User: The target is a DUF3892 domain-containing protein from Chloroflexota.

Target sequence: MAKKFDGVIEAVRYKNGQITIVRAFERRGATFSDRVLLDRKEFLERLKKGQRYVIGKRTELLASTFEVQEKSVQVLEQNGGEIISTRPDADHDELEQAPVF

Starting minibinder sequence: SSNERIARKLFKTEEERQIFYKFADLKLLYDFIVKQVKRGEKLDEDDINMIRKHIKNFKELLKEMKEKKFPYKKYIKETKEAIEYLEKVIN

This is the structural model for those sequences.
Amino acid sequence: MAKKFDGVIEAVRYKNGQITIVRAFERRGATFSDRVLLDRKEFLERLKKGQRYVIGKRTELLASTFEVQEKSVQVLEQNGGEIISTRPDADHDELEQAPVF
Amino acid sequence: SSNERIARKLFKTEEERQIFYKFADLKLLYDFIVKQVKRGEKLDEDDINMIRKHIKNFKELLKEMKEKKFPYKKYIKETKEAIEYLEKVIN
């Protein structure tokens, strides 16, 4: 069975190879929020609290239905810094399959 | 979502609702930019280019609001104010 997700990232913005903004929908009880923008700090805070984010898109405006990728976003510790990626072996920020805006 | 519920209450036509959704999407990034500027964050050329594109998107929305006689002056006013503010930021 597929794992439950807490957030869906529909798009990402990079600057100098690092994620600076994600555009997402976040779980609010039984439903999901409208679009939110999270900066890098806010996104890291959510990931470190154990919230599970996946890449996807919302398929229904009035429902909480999504088409999502199976891989979840991870925080990796490398070279004195943090890497945000959907790849478990990443050495740089990368959200696979997420459109860039 | 609350935006969809609000739009269904306020607007009778799908065309009007789509204009509102465009406004809501543009407002989201606008609010993010305003927060960045008020924190005193430096804007590099990529940021300036992003803001120029956003100004263009707001101007296109404003034109659509006028052409289609969008009925809520509040959102037209906010669109004009967003354009004015962002132009000051990059000049």

All structures and binding outcomes here are computed predictions, not laboratory measurements.

The first design makes the changes Arg39Met and Asp44Tyr. Binder Arg39 starts out in a salt bridge with target Asp39, and binder Asp44 with target Lys15. What happens?

Expert: Predicted binding is much weaker. The binder cannot be placed reliably, so its new contacts are unknown. Removing charges that complement the target is a plausible cause. The starting design remains the baseline.

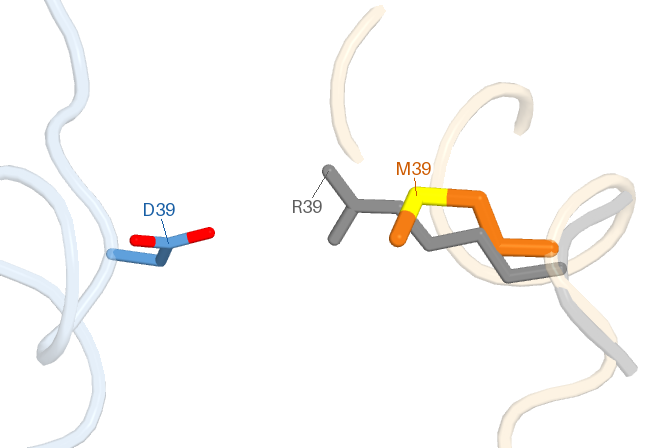
Arg39Met near target Asp39, with the old side chain gray, the new one orange and target residues blue. These views use one predicted model apiece and draw its polar contacts as dashes; the text goes by what most predictions agree on, which may be fewer bonds.

User: What about Leu28Glu with Phe32Ser? In binder helix 2, Leu28 rests against target Arg35, Val36 and Leu37, and Phe32 against target Ile21, Leu37 and Asp39.

Expert: This design comes out far behind in the prediction, with no dependable binding arrangement. A charged side chain and a small polar one probably cannot cover the nonpolar surface of these target strands.

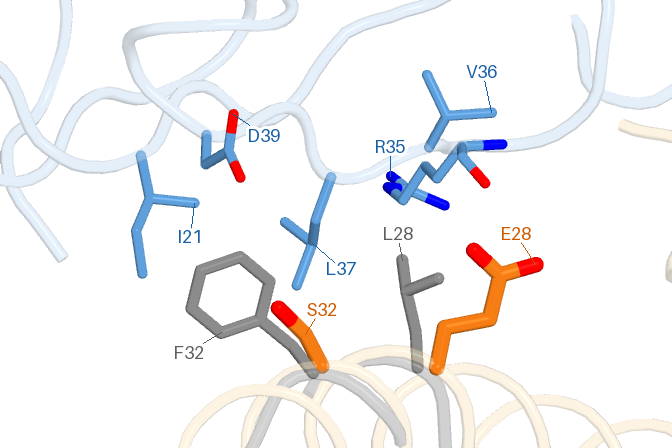
Leu28Glu and Phe32Ser overlaid on the baseline complex, with target Ile21, Arg35, Val36, Leu37 and Asp39.

User: And Tyr21Arg with Tyr72Lys? Neither tyrosine, in helix 2 and a loop respectively, contacts the target consistently.

Expert: The predicted effect is positive, and this becomes the baseline. The new residues make no lasting contact either, and binder Asp47 loses its salt bridge to target Lys15, so the contacts do not explain the gain.

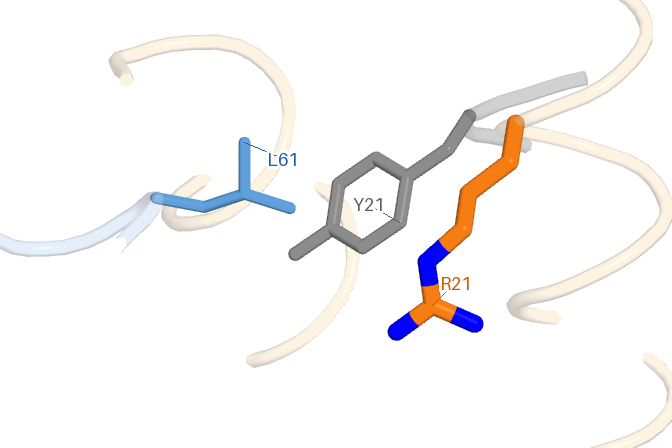
Tyr21Arg, shown with target Leu61.

User: What do Tyr30Leu and Leu62Ile do? These binder positions, in helices 2 and 3, have no regular partner on the target.

Expert: Predicted binding is essentially unchanged, and the baseline stays. Neither replacement engages the target, which may be why they matter little.

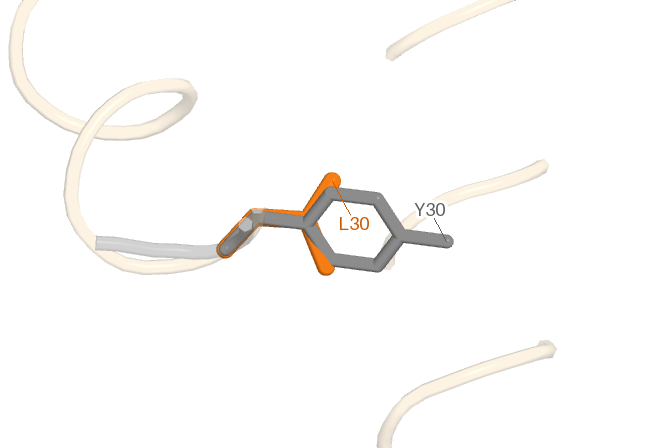
Tyr30Leu, with no target residue near enough to show.

User: How about Asp46Leu and Met50Tyr in helix 3? Asp46 only grazes target Lys15, as Met50 does target Arg13.

Expert: This design is expected to be a stronger binder, and both changes carry forward. Leu46 lies against target Lys15, while Tyr50 leans on target Arg13 and hydrogen-bonds to it. Binder Asp47 also regains its bridge to Lys15. A closer fit around these long basic side chains probably outweighs some packing lost at target Asp34 and Val36.

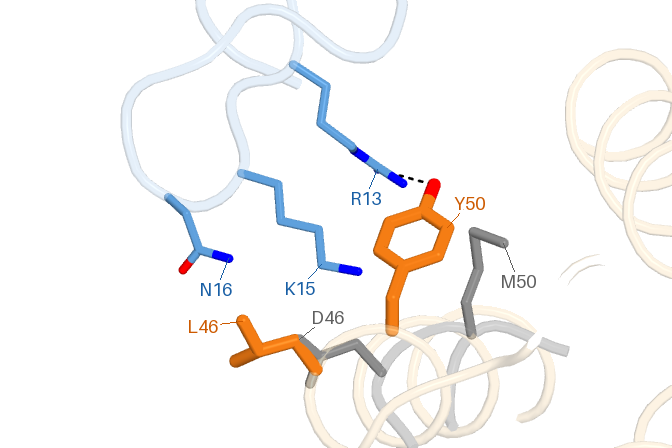
Met50Tyr and Asp46Leu, with target Arg13, Lys15 and Asn16.

User: What follows from Asp44Ile and Leu46Ile? Loop residue Asp44 pairs with the charge of target Lys15, which Leu46 also touches.

Expert: Predicted binding is weaker. Ile44 hardly reaches Lys15, Ile46 has no stable contact, and binder Asp47 loses its salt bridge. A looser hold on that lysine is the likely cost, despite contacts gained with target Val36 and Glu42.

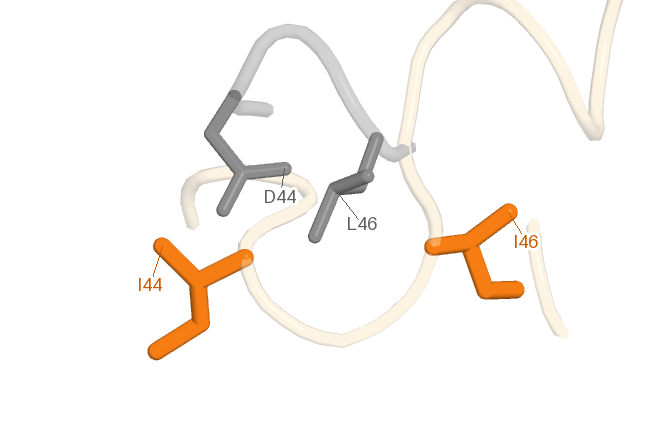
Asp44Ile and Leu46Ile, with the baseline binder overlaid on the new complex.

User: And Ser2Lys with Glu4Ile, in helix 1? Ser2 hydrogen-bonds to target Asp34 through backbone and side chain, and Glu4 sits against target Leu61 and Leu62.

Expert: The predicted effect is negative. Ile4 still meets those leucines, but Lys2 keeps only the backbone bond, and binder Ser1 loses its backbone hydrogen bond to target Leu61. The helix tip may need serine's small hydroxyl side chain to sit well against these loops.

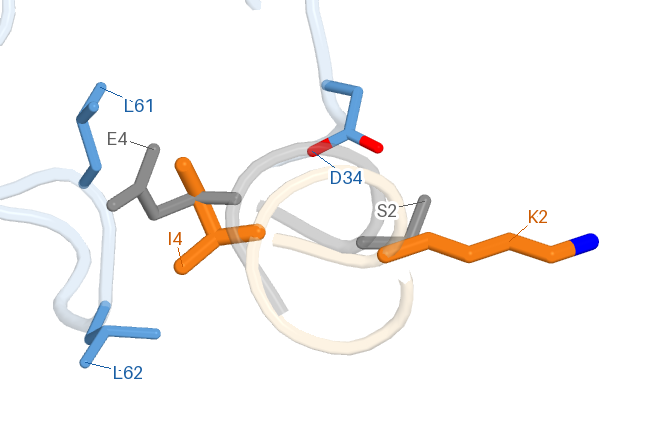
Glu4Ile and Ser2Lys, with target Asp34, Leu61 and Leu62.

User: What about Arg5Ala and His54Leu? Arg5 in helix 1 brushes target Leu62, and His54 in helix 3 has no consistent contact.

Expert: The design comes out ahead in the prediction and becomes the baseline. Ala5 and Leu54 touch the target no more than their predecessors. Elsewhere, binder Ser1 settles against target Leu61, binder Leu28 reaches target Arg23, and binder Arg39 adds a bridge to target Glu42, while binder Leu29 eases off target Leu37. The benefit may be indirect, through a shift in how the helices sit.

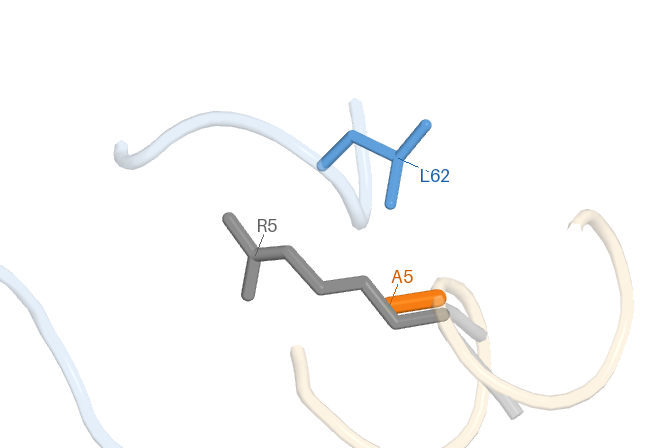
Arg5Ala, shown with target Leu62.

User: How do the loop changes Glu41Leu and Asp44Gln fare? Glu41 is near the like charge of target Asp39, and Asp44 bridges to target Lys15.

Expert: The design is expected to be a much weaker binder. Neither new residue holds a target contact, and binder Leu46 slips off Lys15. Losing the grip on that lysine seems to outweigh any relief from repulsion.

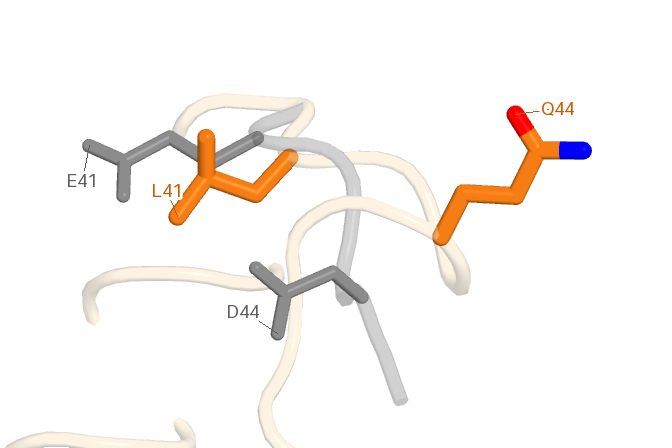
Asp44Gln and Glu41Leu, with the baseline binder overlaid on the new complex.

User: And Leu46Glu with Leu54Asn? In helix 3, Leu46 lies along target Lys15, while Leu54 has no regular target partner.

Expert: This comes out behind in the prediction. Glu46 still lies along Lys15, without forming a salt bridge, and Asn54 remains unengaged. The contacts offer no clear explanation, though asparagine generally suits a helix less well than leucine.

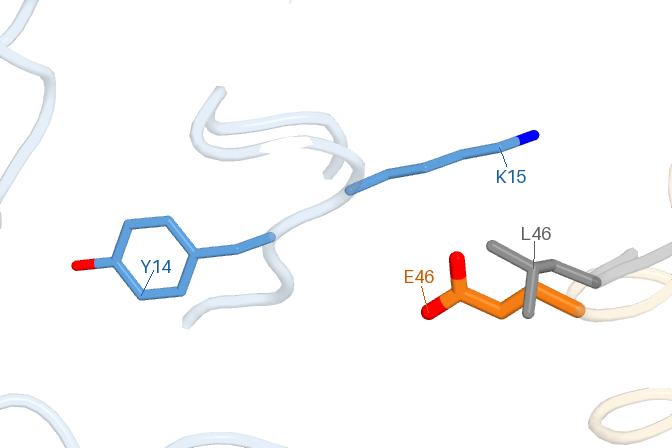
Leu46Glu, with target Tyr14 and Lys15.

User: What happens with Leu28Met and Phe32Trp? Leu28 now touches target Arg23, Arg35, Val36 and Leu37, and Phe32 covers target Ile21, Leu37 and Asp39.

Expert: The predicted effect is strongly negative. Met28 loses target Arg23 and Trp32 loses target Asp39, though their other contacts persist, and binder Ser1 no longer rests on target Leu61. Both replacements are hydrophobic, so this surface probably demands a particular shape as well.

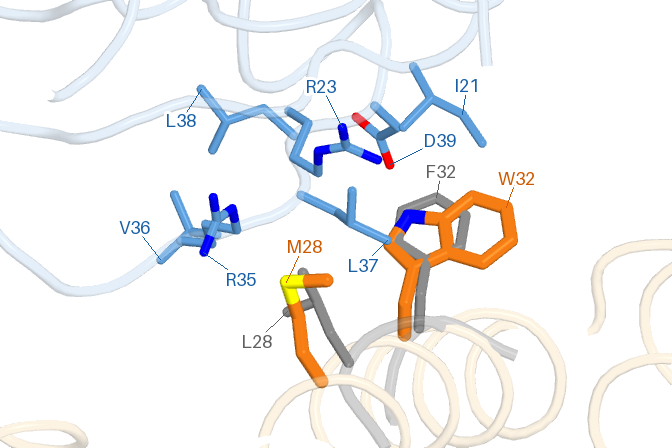
Leu28Met and Phe32Trp, with target Ile21, Arg23 and Arg35 through Asp39.

User: What about Ser2His and Phe32His? Ser2 hydrogen-bonds to target Asp34, and Phe32 sits on target Ile21, Leu37 and Asp39.

Expert: Predicted binding is weaker than the baseline's. His2 retains only the backbone bond, and His32 meets Ile21 and Leu37 but not Asp39. These losses echo those with Lys2 and Trp32, suggesting that serine and phenylalanine fit their sites more closely.

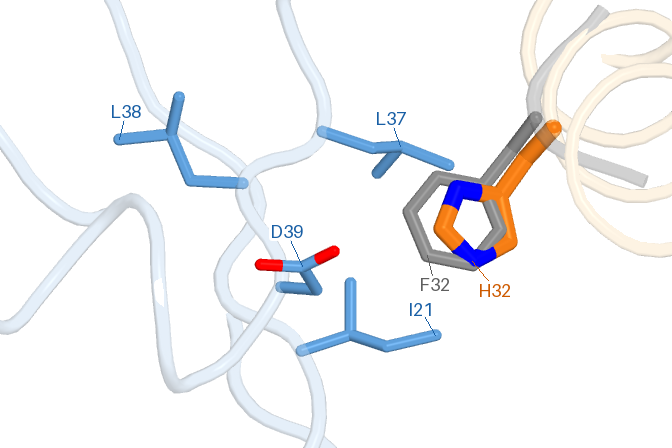
Phe32His, with target Ile21, Leu37, Leu38 and Asp39.

User: And Arg8Glu with Leu28Val? Arg8 in helix 1 lies against target Leu62, and Leu28 against target Arg23 and Arg35 through Leu37.

Expert: The design falls far behind in the prediction. Glu8 keeps the leucine contact, but Val28 only skims Arg35 through Leu37. Valine is probably too short here, although the charge reversal may also contribute. A new salt bridge from binder Asp25 to target Arg35 does not compensate.

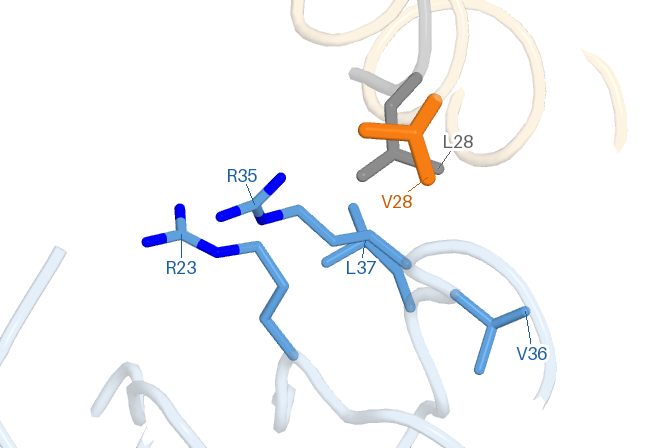
Leu28Val, with target Arg23, Arg35, Val36 and Leu37.

User: What do Leu29Arg and Lys35Glu do in helix 2? Leu29 lightly touches target Arg13, Leu37 and Phe101, and Lys35 bridges to target Glu42.

Expert: Predicted binding is far weaker. Arg29 brings positive charge close to target Arg13 and Arg23, Glu35 has no lasting contact, and binder Arg39 also loses its bridge to Glu42. Both changes appear to mismatch the target's local charge.

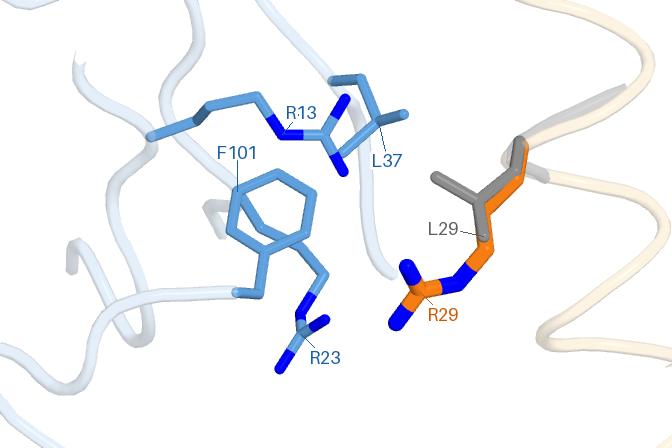
Leu29Arg, with target Arg13, Arg23, Leu37 and Phe101.

User: How about Glu4Lys and Arg8Ser? Glu4 contacts target Leu61 and Leu62, and Arg8 also meets the latter.

Expert: The predicted effect is large and negative. Lys4 keeps the leucine contacts, but Ser8 makes none, and packing is lost between binder Ser1 and target Leu61 and between binder Leu28 and target Arg23. Serine may lack the reach to cover this loop, though the reversed charge at position 4 could matter too.

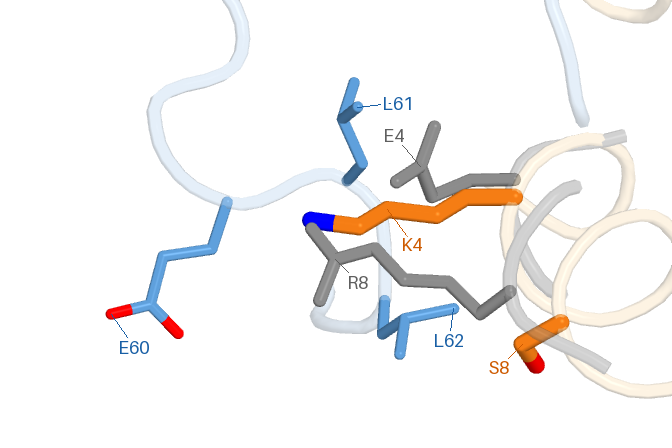
Glu4Lys and Arg8Ser, with target Glu60, Leu61 and Leu62.

User: And Leu28Lys with Arg39Asn? Leu28 nestles among target Arg23, Arg35, Val36 and Leu37, while Arg39 bridges to target Asp39 and Glu42.

Expert: This is expected to be a far weaker binder, and its placement is too uncertain to read contacts from. Lysine would probably put positive charge beside the target's arginines, and neutral asparagine cannot form salt bridges.

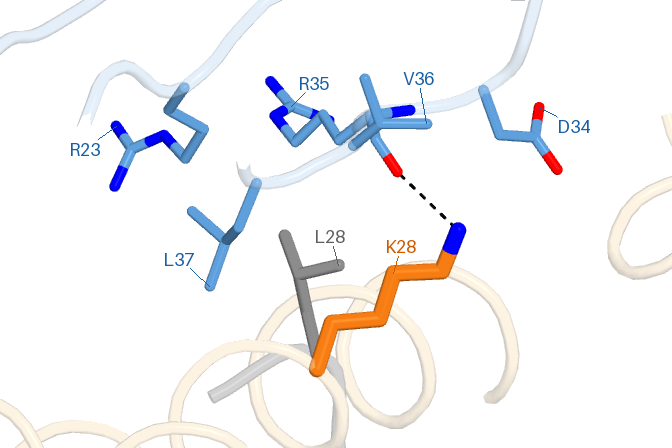
Leu28Lys, with target Arg23 and Asp34 through Leu37.

User: What about Arg8Phe and Asp44Ala? Arg8 rests on target Leu62, and Asp44 pairs with target Lys15.

Expert: The design comes out far behind in the prediction. Neither replacement keeps a contact, and binder Leu46 again leaves Lys15. The missing acid probably hurts, and phenylalanine, though hydrophobic, does not settle on the target leucine.

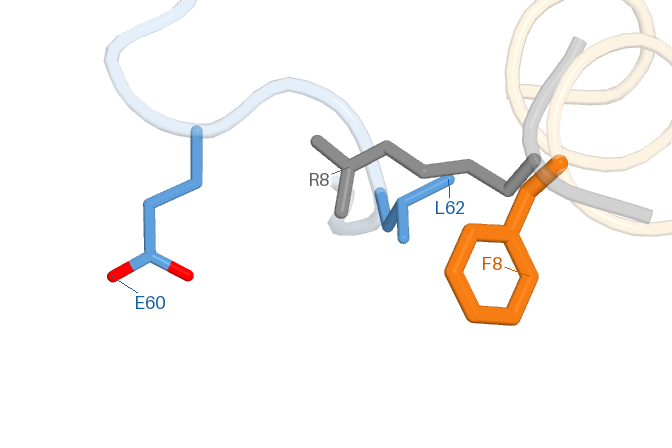
Arg8Phe, with target Glu60 and Leu62.

User: Which design is best overall, and what does this target want?

Expert: The best carries Arg5Ala, Tyr21Arg, Asp46Leu, Met50Tyr, His54Leu and Tyr72Lys. Its predicted binding is much stronger than the starting design's, and its interface is modelled with confidence.

Its sequence: SSNEAIARKLFKTEEERQIFRKFADLKLLYDFIVKQVKRGEKLDELDINYIRKLIKNFKELLKEMKEKKFPKKKYIKETKEAIEYLEKVIN

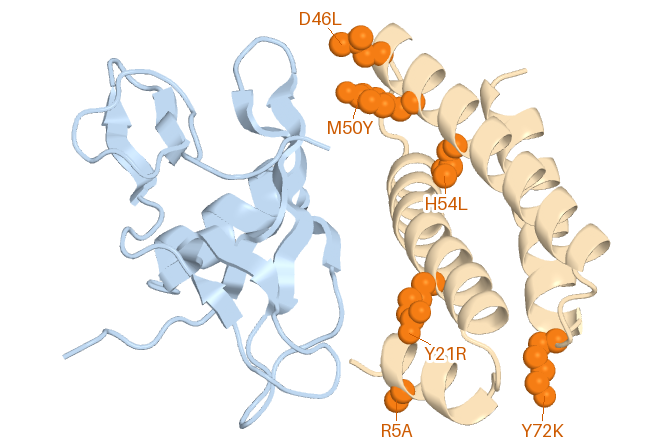
The final complex, with the target pale blue, the binder pale orange and the changed side chains as orange spheres.

The changes come in pairs, so each position's role is an inference. At the center, the predictions favor binder Leu28 and Phe32 against the strands around target Leu37. Around them they favor complementary charges: binder Lys35 and Arg39 by target Glu42 and Asp39, and binder Asp44 and Asp47 by target Lys15. Binder Leu46 and Tyr50 add nonpolar and aromatic surface along target Lys15 and Arg13. At the binder's N-terminus, small polar Ser1, Ser2 and Asn3 hydrogen-bond to target Asp34, while the longer Glu4 and Arg8 cover the loop bearing target Leu61 and Leu62.

The predictions disfavor designs that alter the shape or polarity of binder positions 28 and 32, replace Ser2 or Arg8, remove the charges at 35, 39 or 44, or put positive charge beside target Arg13 and Arg23.